Mutations in a minibinder against the SWIRM domain of Swi3

The binder covers a surface of helices and loops on the SWIRM domain of Swi3, a subunit of the SWI/SNF complex of Saccharomyces cerevisiae. This surface combines a hydrophobic patch with polar and charged side chains, and the 90-residue minibinder lays two helices across it.

Target sequence: IVIPSYSKWFNLEKIHSIEVQSLPEFFTNRIPSKTPEVYMRYRNFMVNSYRLNPNEYFSVTTARRNVSGDAAALFRLHKFLTKWGLINYQVDSKLLPK

Starting binder: NKRIKILKKEIKIVDNMLMPLIGISDILMIIYAILEKLAKKDPKKKKIIKKKQKIVDKKLKIVDRPIVPLIDIYDKLQIELHKEKRKAAQ

Here is the predicted structure of the unmutated complex.
Amino acid sequence: IVIPSYSKWFNLEKIHSIEVQSLPEFFTNRIPSKTPEVYMRYRNFMVNSYRLNPNEYFSVTTARRNVSGDAAALFRLHKFLTKWGLINYQVDSKLLPK
Amino acid sequence: NKRIKILKKEIKIVDNMLMPLIGISDILMIIYAILEKLAKKDPKKKKIIKKKQKIVDKKLKIVDRPIVPLIDIYDKLQIELHKEKRKAAQ
């Protein structure tokens, strides 16, 4: 799986400070359904599901049908993962290894 | 590519409609959660707090109604954009 160089910090088994800063709602303990454990479960589902079929666009609706989370949280997580190229990443053909 | 440019513009419009609604929904959910904690802490005020929660829940339902259809539109546009980008890369 190819990910952008600026996303090498990403680790499926850990939560990086970039994630806490970008999606603070899961780390403030204000809402019982939004915890770091729930975040990791949603994130890993979305990343792993995309990696099983990287030629197909992984949609917010697909995430909503498979995890029990509110639509707003899943939409923001989807945007975050897409921004960092962890899902729905289209590699520039000029950058592909020979 | 003219079609890619149009799709990006349409996605931006839908995103600009979605983000404020999601923000309001998030604020209402936080208020609901705070009220739930207060009701557990002060049983004497439980009835009044639950009445306030019912009002918050009604507002949540109004704000949430357009979010799912807008996400559906957003996804359809993103899928089409993804297809056009793959086509242009050939």

All structures here are computer models, and every effect on binding is predicted from them rather than measured. Each mutant is made from, and compared with, the reference, meaning the best design so far.

The first mutant combines D26Y, I30Y and D75L. On binder helix 1, Asp26 forms a salt bridge with target Arg76 but lies near the like-charged Glu25, while Ile30 grazes target Arg30 and Ile31. On helix 2, Asp75 rests against target Ser59 and Val60 and hydrogen-bonds to the backbone of Val60 and Thr61 and to the Thr61 side chain. Carrying these mutations, the modelled complex appears far less stable than the reference. No reliable binding arrangement emerges. Leucine cannot replace the hydrogen bonds of Asp75, a plausible cause, although either tyrosine may contribute.

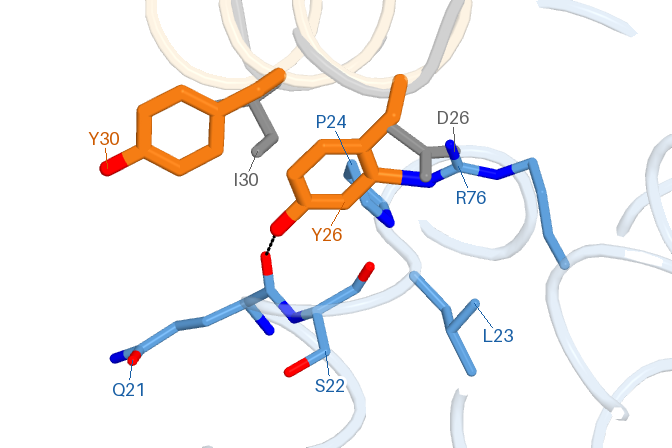
D26Y and I30Y, with the old binder overlaid on the new pose, old side chains in gray, new ones in orange, and target residues including Gln21, Pro24 and Arg76 in blue. Each close-up shows one of several predicted models, with close polar atoms joined by dashes; the text follows the consensus of the predictions, so the two can differ.

Y74W, D75N and H82M all alter helix 2, where Tyr74 contacts target Phe75, Asp75 bonds to target Val60 and Thr61, and His82 lies against target Tyr57 and bonds to Gln90. According to the structural model, the combination greatly decreases binding. The binder again has no dependable placement. Even the similarly shaped asparagine may be a poor substitute for Asp75, but its effect is not isolated.

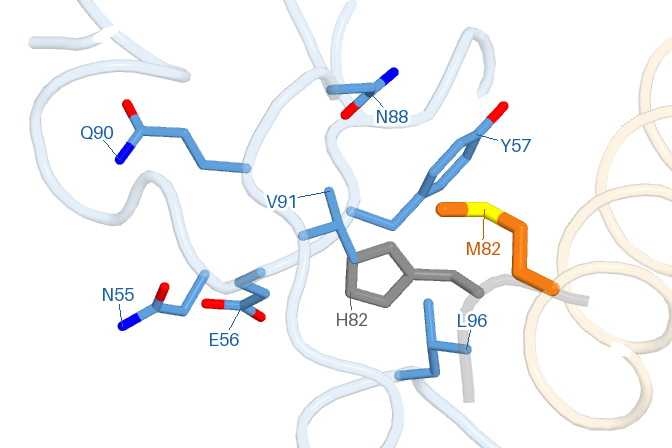
H82M among target residues including Asn55, Tyr57 and Gln90.

M19E replaces a helix 1 methionine that lies against target Phe75. This mutation is predicted to leave the interaction essentially alone, and it is not kept. Glu19 forms a salt bridge with target Lys79, which perhaps just repays the lost hydrophobic contact.

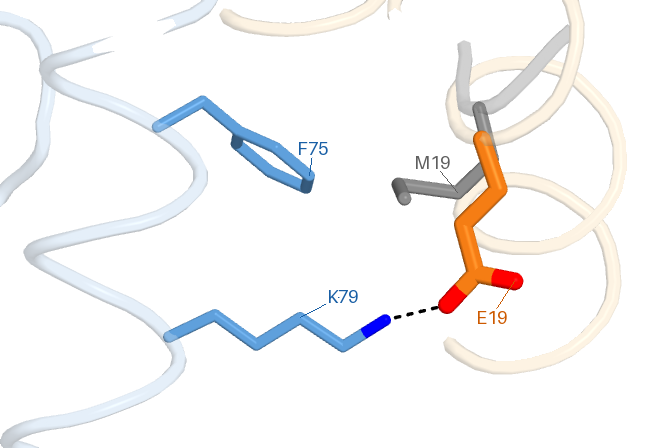
M19E beside target Phe75 and Lys79.

E80R reverses the charge of a helix 2 residue with no persistent target contact. Relative to the reference, it makes the predicted interaction slightly stronger, and it is carried forward. Arg80 makes no lasting contact either, so the contacts do not explain the gain.

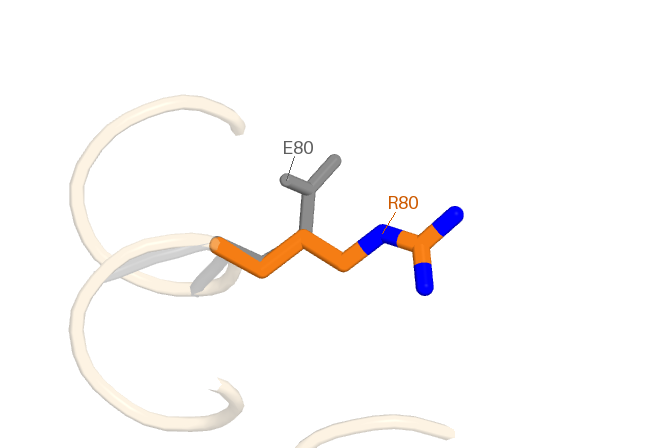
E80R, with no target residue near enough to be drawn.

M29S shortens a helix 1 side chain that, in the new reference, only brushes target Ile31 and Lys34. With this mutation, the modelled complex appears about as stable as the reference, which stands. Ser29 has no steady partner, suggesting that methionine contributes little here.

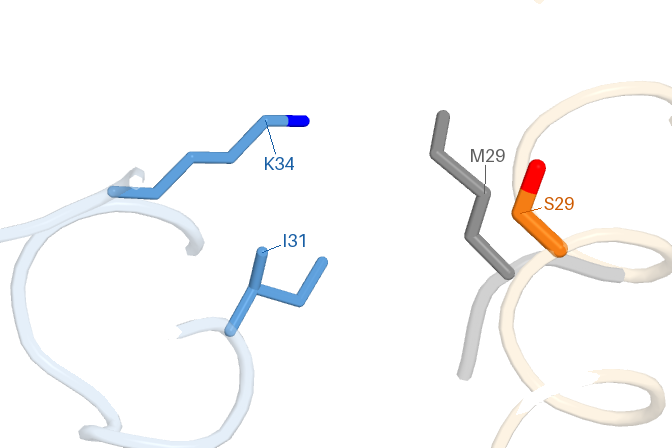
M29S near target Ile31 and Lys34.

K85Y replaces a helix 2 lysine that rests on target Gln90. According to the model, it decreases binding. Tyr85 contacts and hydrogen-bonds to target Asp92, but the binder shifts, and its Ile79 and His82 lose their packing against target Tyr57 and Gln90, respectively. The new bond seems to come at the expense of the neighbouring fit.

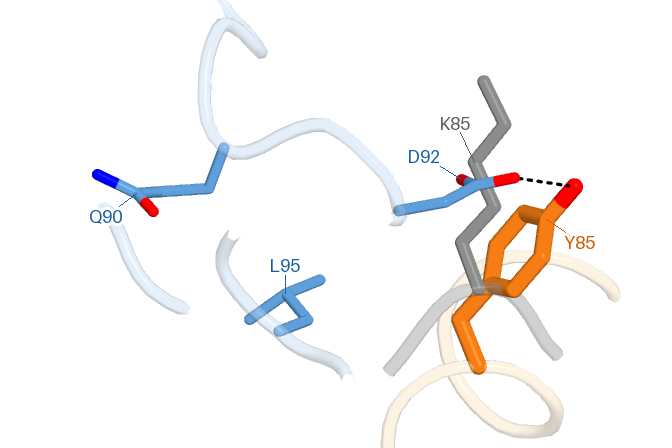
K85Y with target Gln90, Asp92 and Leu95.

The next mutant joins M29K, I79W and K85H. Met29 lightly touches target Ile31 and Lys34, Ile79 meets target Tyr57, and Lys85 meets target Gln90. Together the mutations are predicted to strengthen the interaction, and this mutant becomes the reference. Lys29 lies along target Ile31 and forms a salt bridge with Asp70, while Trp79 and His85 keep their predecessors' partners. The charge pair and a broader aromatic surface against target Tyr57 could both help, but no single mutation can be credited.

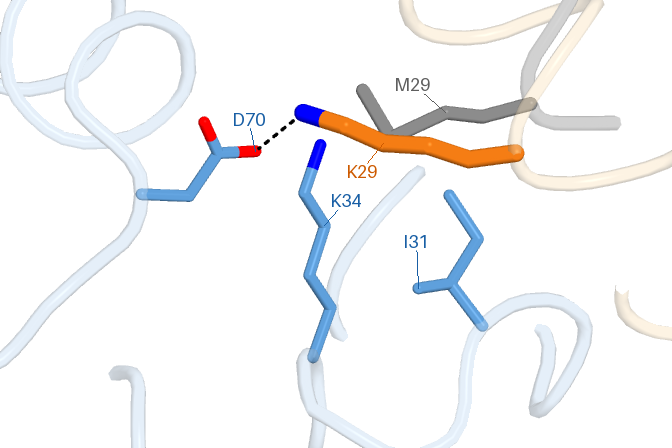
M29K with target Ile31, Lys34 and Asp70.

I22V trims a helix 1 residue seated against target Ala72, Phe75 and Arg76. Relative to the reference, the computed interaction is neither clearly stronger nor weaker, and isoleucine stays. Val22 loses target Phe75 but keeps the other partners and bonds to Arg76 through its own backbone, which may compensate.

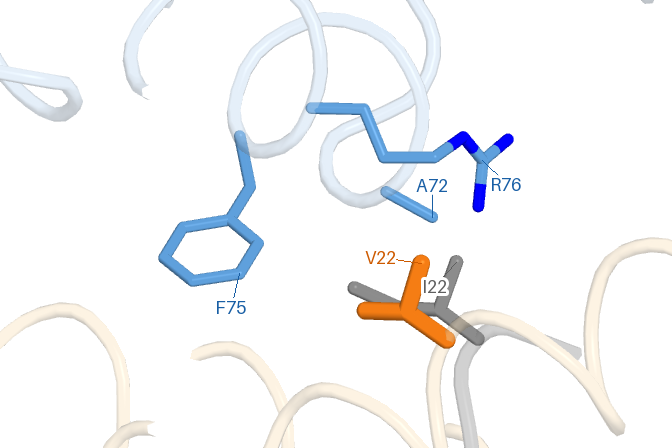
I22V against target Ala72, Phe75 and Arg76.

M19W puts a large aromatic side chain in place of the methionine touching target Phe75. Carrying it, the modelled complex appears far less stable than the reference. Trp19 reaches target Phe75, Arg76 and Lys79, yet binder Asp26 loses a salt bridge with target Lys34. The bulky ring probably disturbs the seating of helix 1.

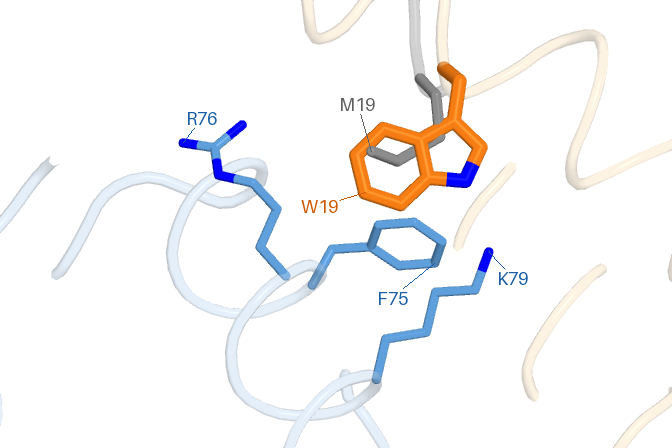
M19W beside target Phe75, Arg76 and Lys79.

M19E is now made in the current reference, where Met19 still contacts target Phe75. According to the structural model, it increases binding, and it is carried forward. Glu19 only grazes target Lys79, while binder Asp26 gains contact with target Ile31 and moves away from the like-charged Asp70. The benefit may therefore be indirect. Since the same mutation is neutral in the starting design, its value appears to depend on the surrounding sequence.

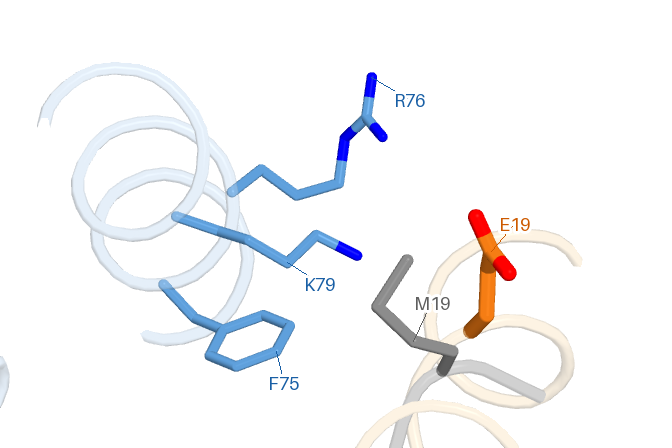
M19E beside target Phe75, Arg76 and Lys79.

E19H, I71W and D75T come together. Glu19 brushes target Lys79, Ile71 of helix 2 sits among target Val60, Ala71 and Phe75, and Asp75 bonds to target Val60 and Thr61. The combination is predicted to weaken the interaction greatly, and the model cannot place the binder reliably. Tryptophan may overfill the hydrophobic patch, and threonine is unlikely to reproduce the bonds of a carboxylate.

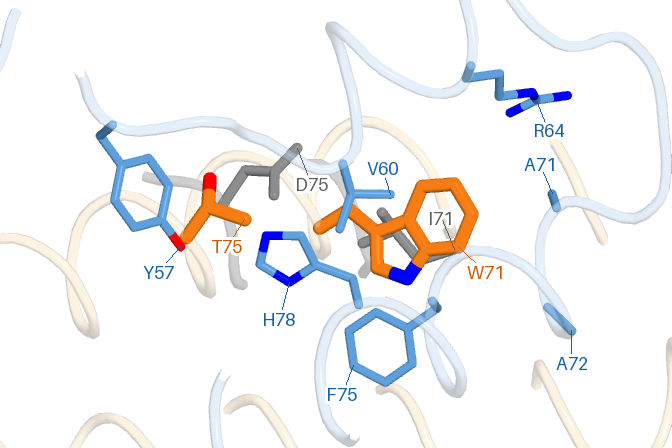
I71W and D75T among target residues including Val60, Ala71 and Phe75.

Another mutant carries E19W, Y74M and R86N. Glu19 lies at the edge of target Lys79, Tyr74 covers target Val60 and Phe75, and Arg86 of helix 2 bonds to the backbone of target Asn55. Relative to the reference, the predicted interaction is much weaker. Trp19 again meets target Phe75, Arg76 and Lys79, Met74 retains only target Phe75, and Asn86 bonds to target Gln90. Tryptophan is a likely contributor, given the result for M19W alone.

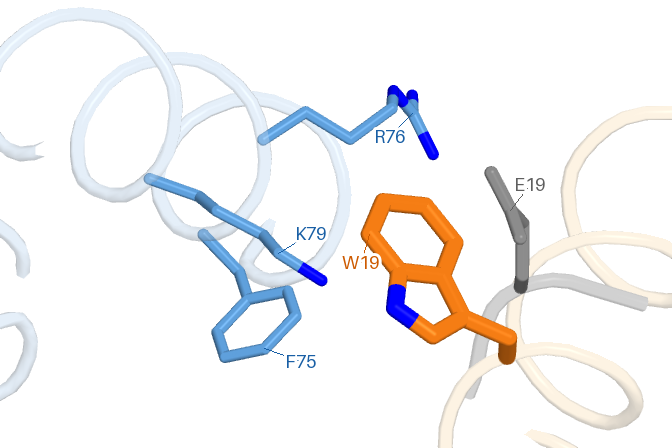
E19W beside target Phe75, Arg76 and Lys79.

D15Q, I30L and R86T span both helices. Asp15 of helix 1 forms a salt bridge with target Lys79, Ile30 lies against target Arg30 and Ile31, and Arg86 bonds to target Asn55. With these mutations, the modelled complex appears far less stable than the reference. Gln15 scarcely reaches target Lys79, Leu30 keeps only target Arg30, and Thr86 has no lasting partner. The lost salt bridge may matter, although the effects cannot be separated.

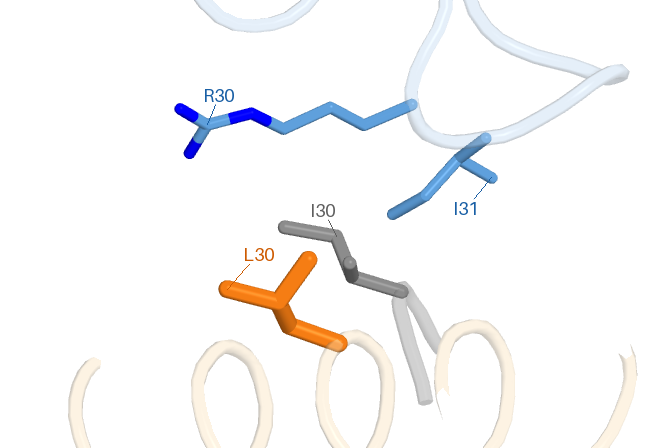
I30L near target Arg30 and Ile31.

S25F enlarges a helix 1 serine that makes no steady contact with the target. According to the model, it sharply decreases binding. Phe25 presses against target Asp70 and Ala72, while binder Asp15 and Ile22 lose packing against target Lys79 and Arg76, respectively. The ring may act as a wedge beneath the helix.

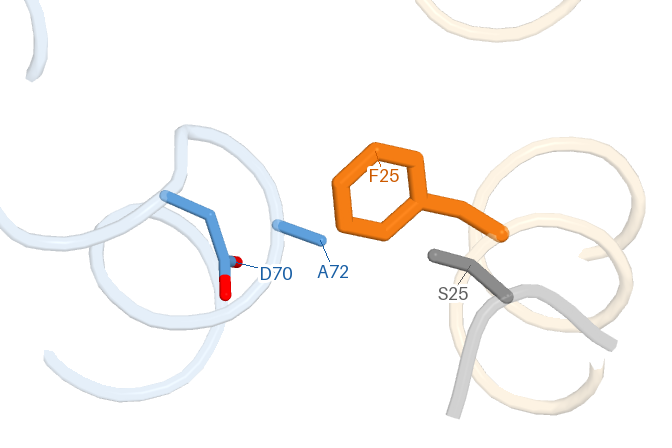
S25F against target Asp70 and Ala72.

I22V returns in the reference containing Glu19, where Ile22 still touches target Ala72, Phe75 and Arg76. It is predicted to leave the interaction much as it is, and it is not kept. Val22 again gives up target Phe75, suggesting that this particular contact is dispensable.

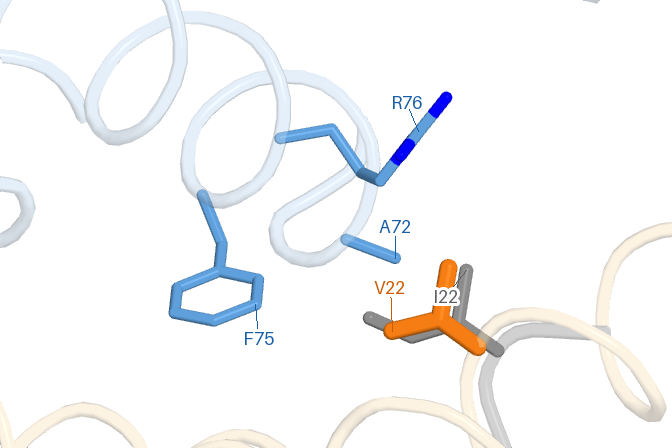
I22V with target Ala72, Phe75 and Arg76.

I30Y, V68D and R86Q are combined. Ile30 contacts target Arg30 and Ile31, Val68 of helix 2 rests on target Arg64, and Arg86 bonds to target Asn55. Relative to the reference, the computed interaction is neither appreciably stronger nor weaker, so the reference stands. Asp68 and binder Asp72 gain salt bridges with target Arg64, whereas Tyr30 keeps only target Arg30 and Gln86 merely skims target Asn55. Gains and losses may cancel.

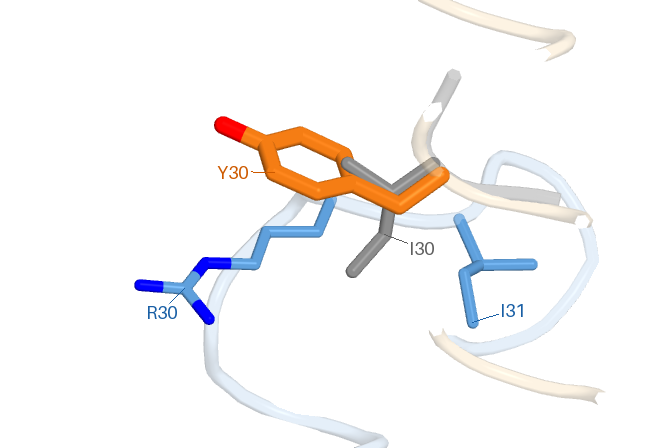
I30Y near target Arg30 and Ile31.

The best design overall carries M19E, M29K, I79W, E80R and K85H, and is predicted to bind far better than the starting binder.

Final binder: NKRIKILKKEIKIVDNMLEPLIGISDILKIIYAILEKLAKKDPKKKKIIKKKQKIVDKKLKIVDRPIVPLIDIYDKLQWRLHKEHRKAAQ

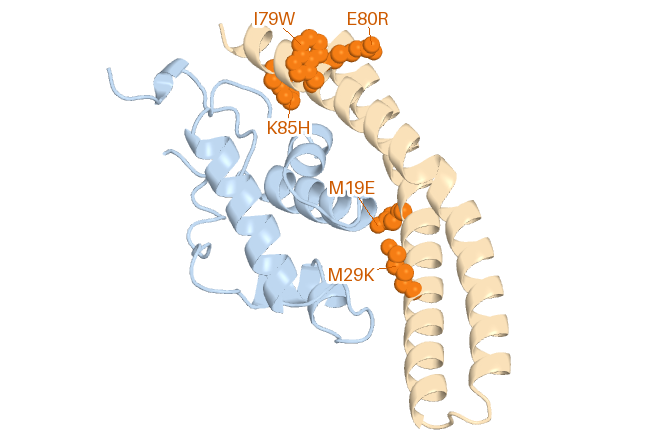
The final complex, with the target in pale blue, the binder in pale orange and the side chains that differ from the start as orange spheres.

For this target, the predictions favor a hydrophobic centre in which binder Leu18, Ile22, Ile71 and Tyr74 cover target Val60, Ala71, Ala72 and Phe75, with valine also acceptable at position 22. Beside it, they favor keeping Asp75 to bond with target Val60 and Thr61. Every mutant lacking it loses a reliable placement, although each carries other mutations too. Further along helix 2, the rings of Trp79, His82 and His85 suit the surface around target Tyr57 and Gln90.

At the rim, the favored design pairs Asp15 with target Lys79 and Lys29 with target Asp70, and has glutamate at position 19. The predictions argue against tryptophan at binder position 19, phenylalanine in place of the small Ser25, and tyrosine at position 85. Each makes new contacts of its own, but apparently at a greater cost to the rest of the interface.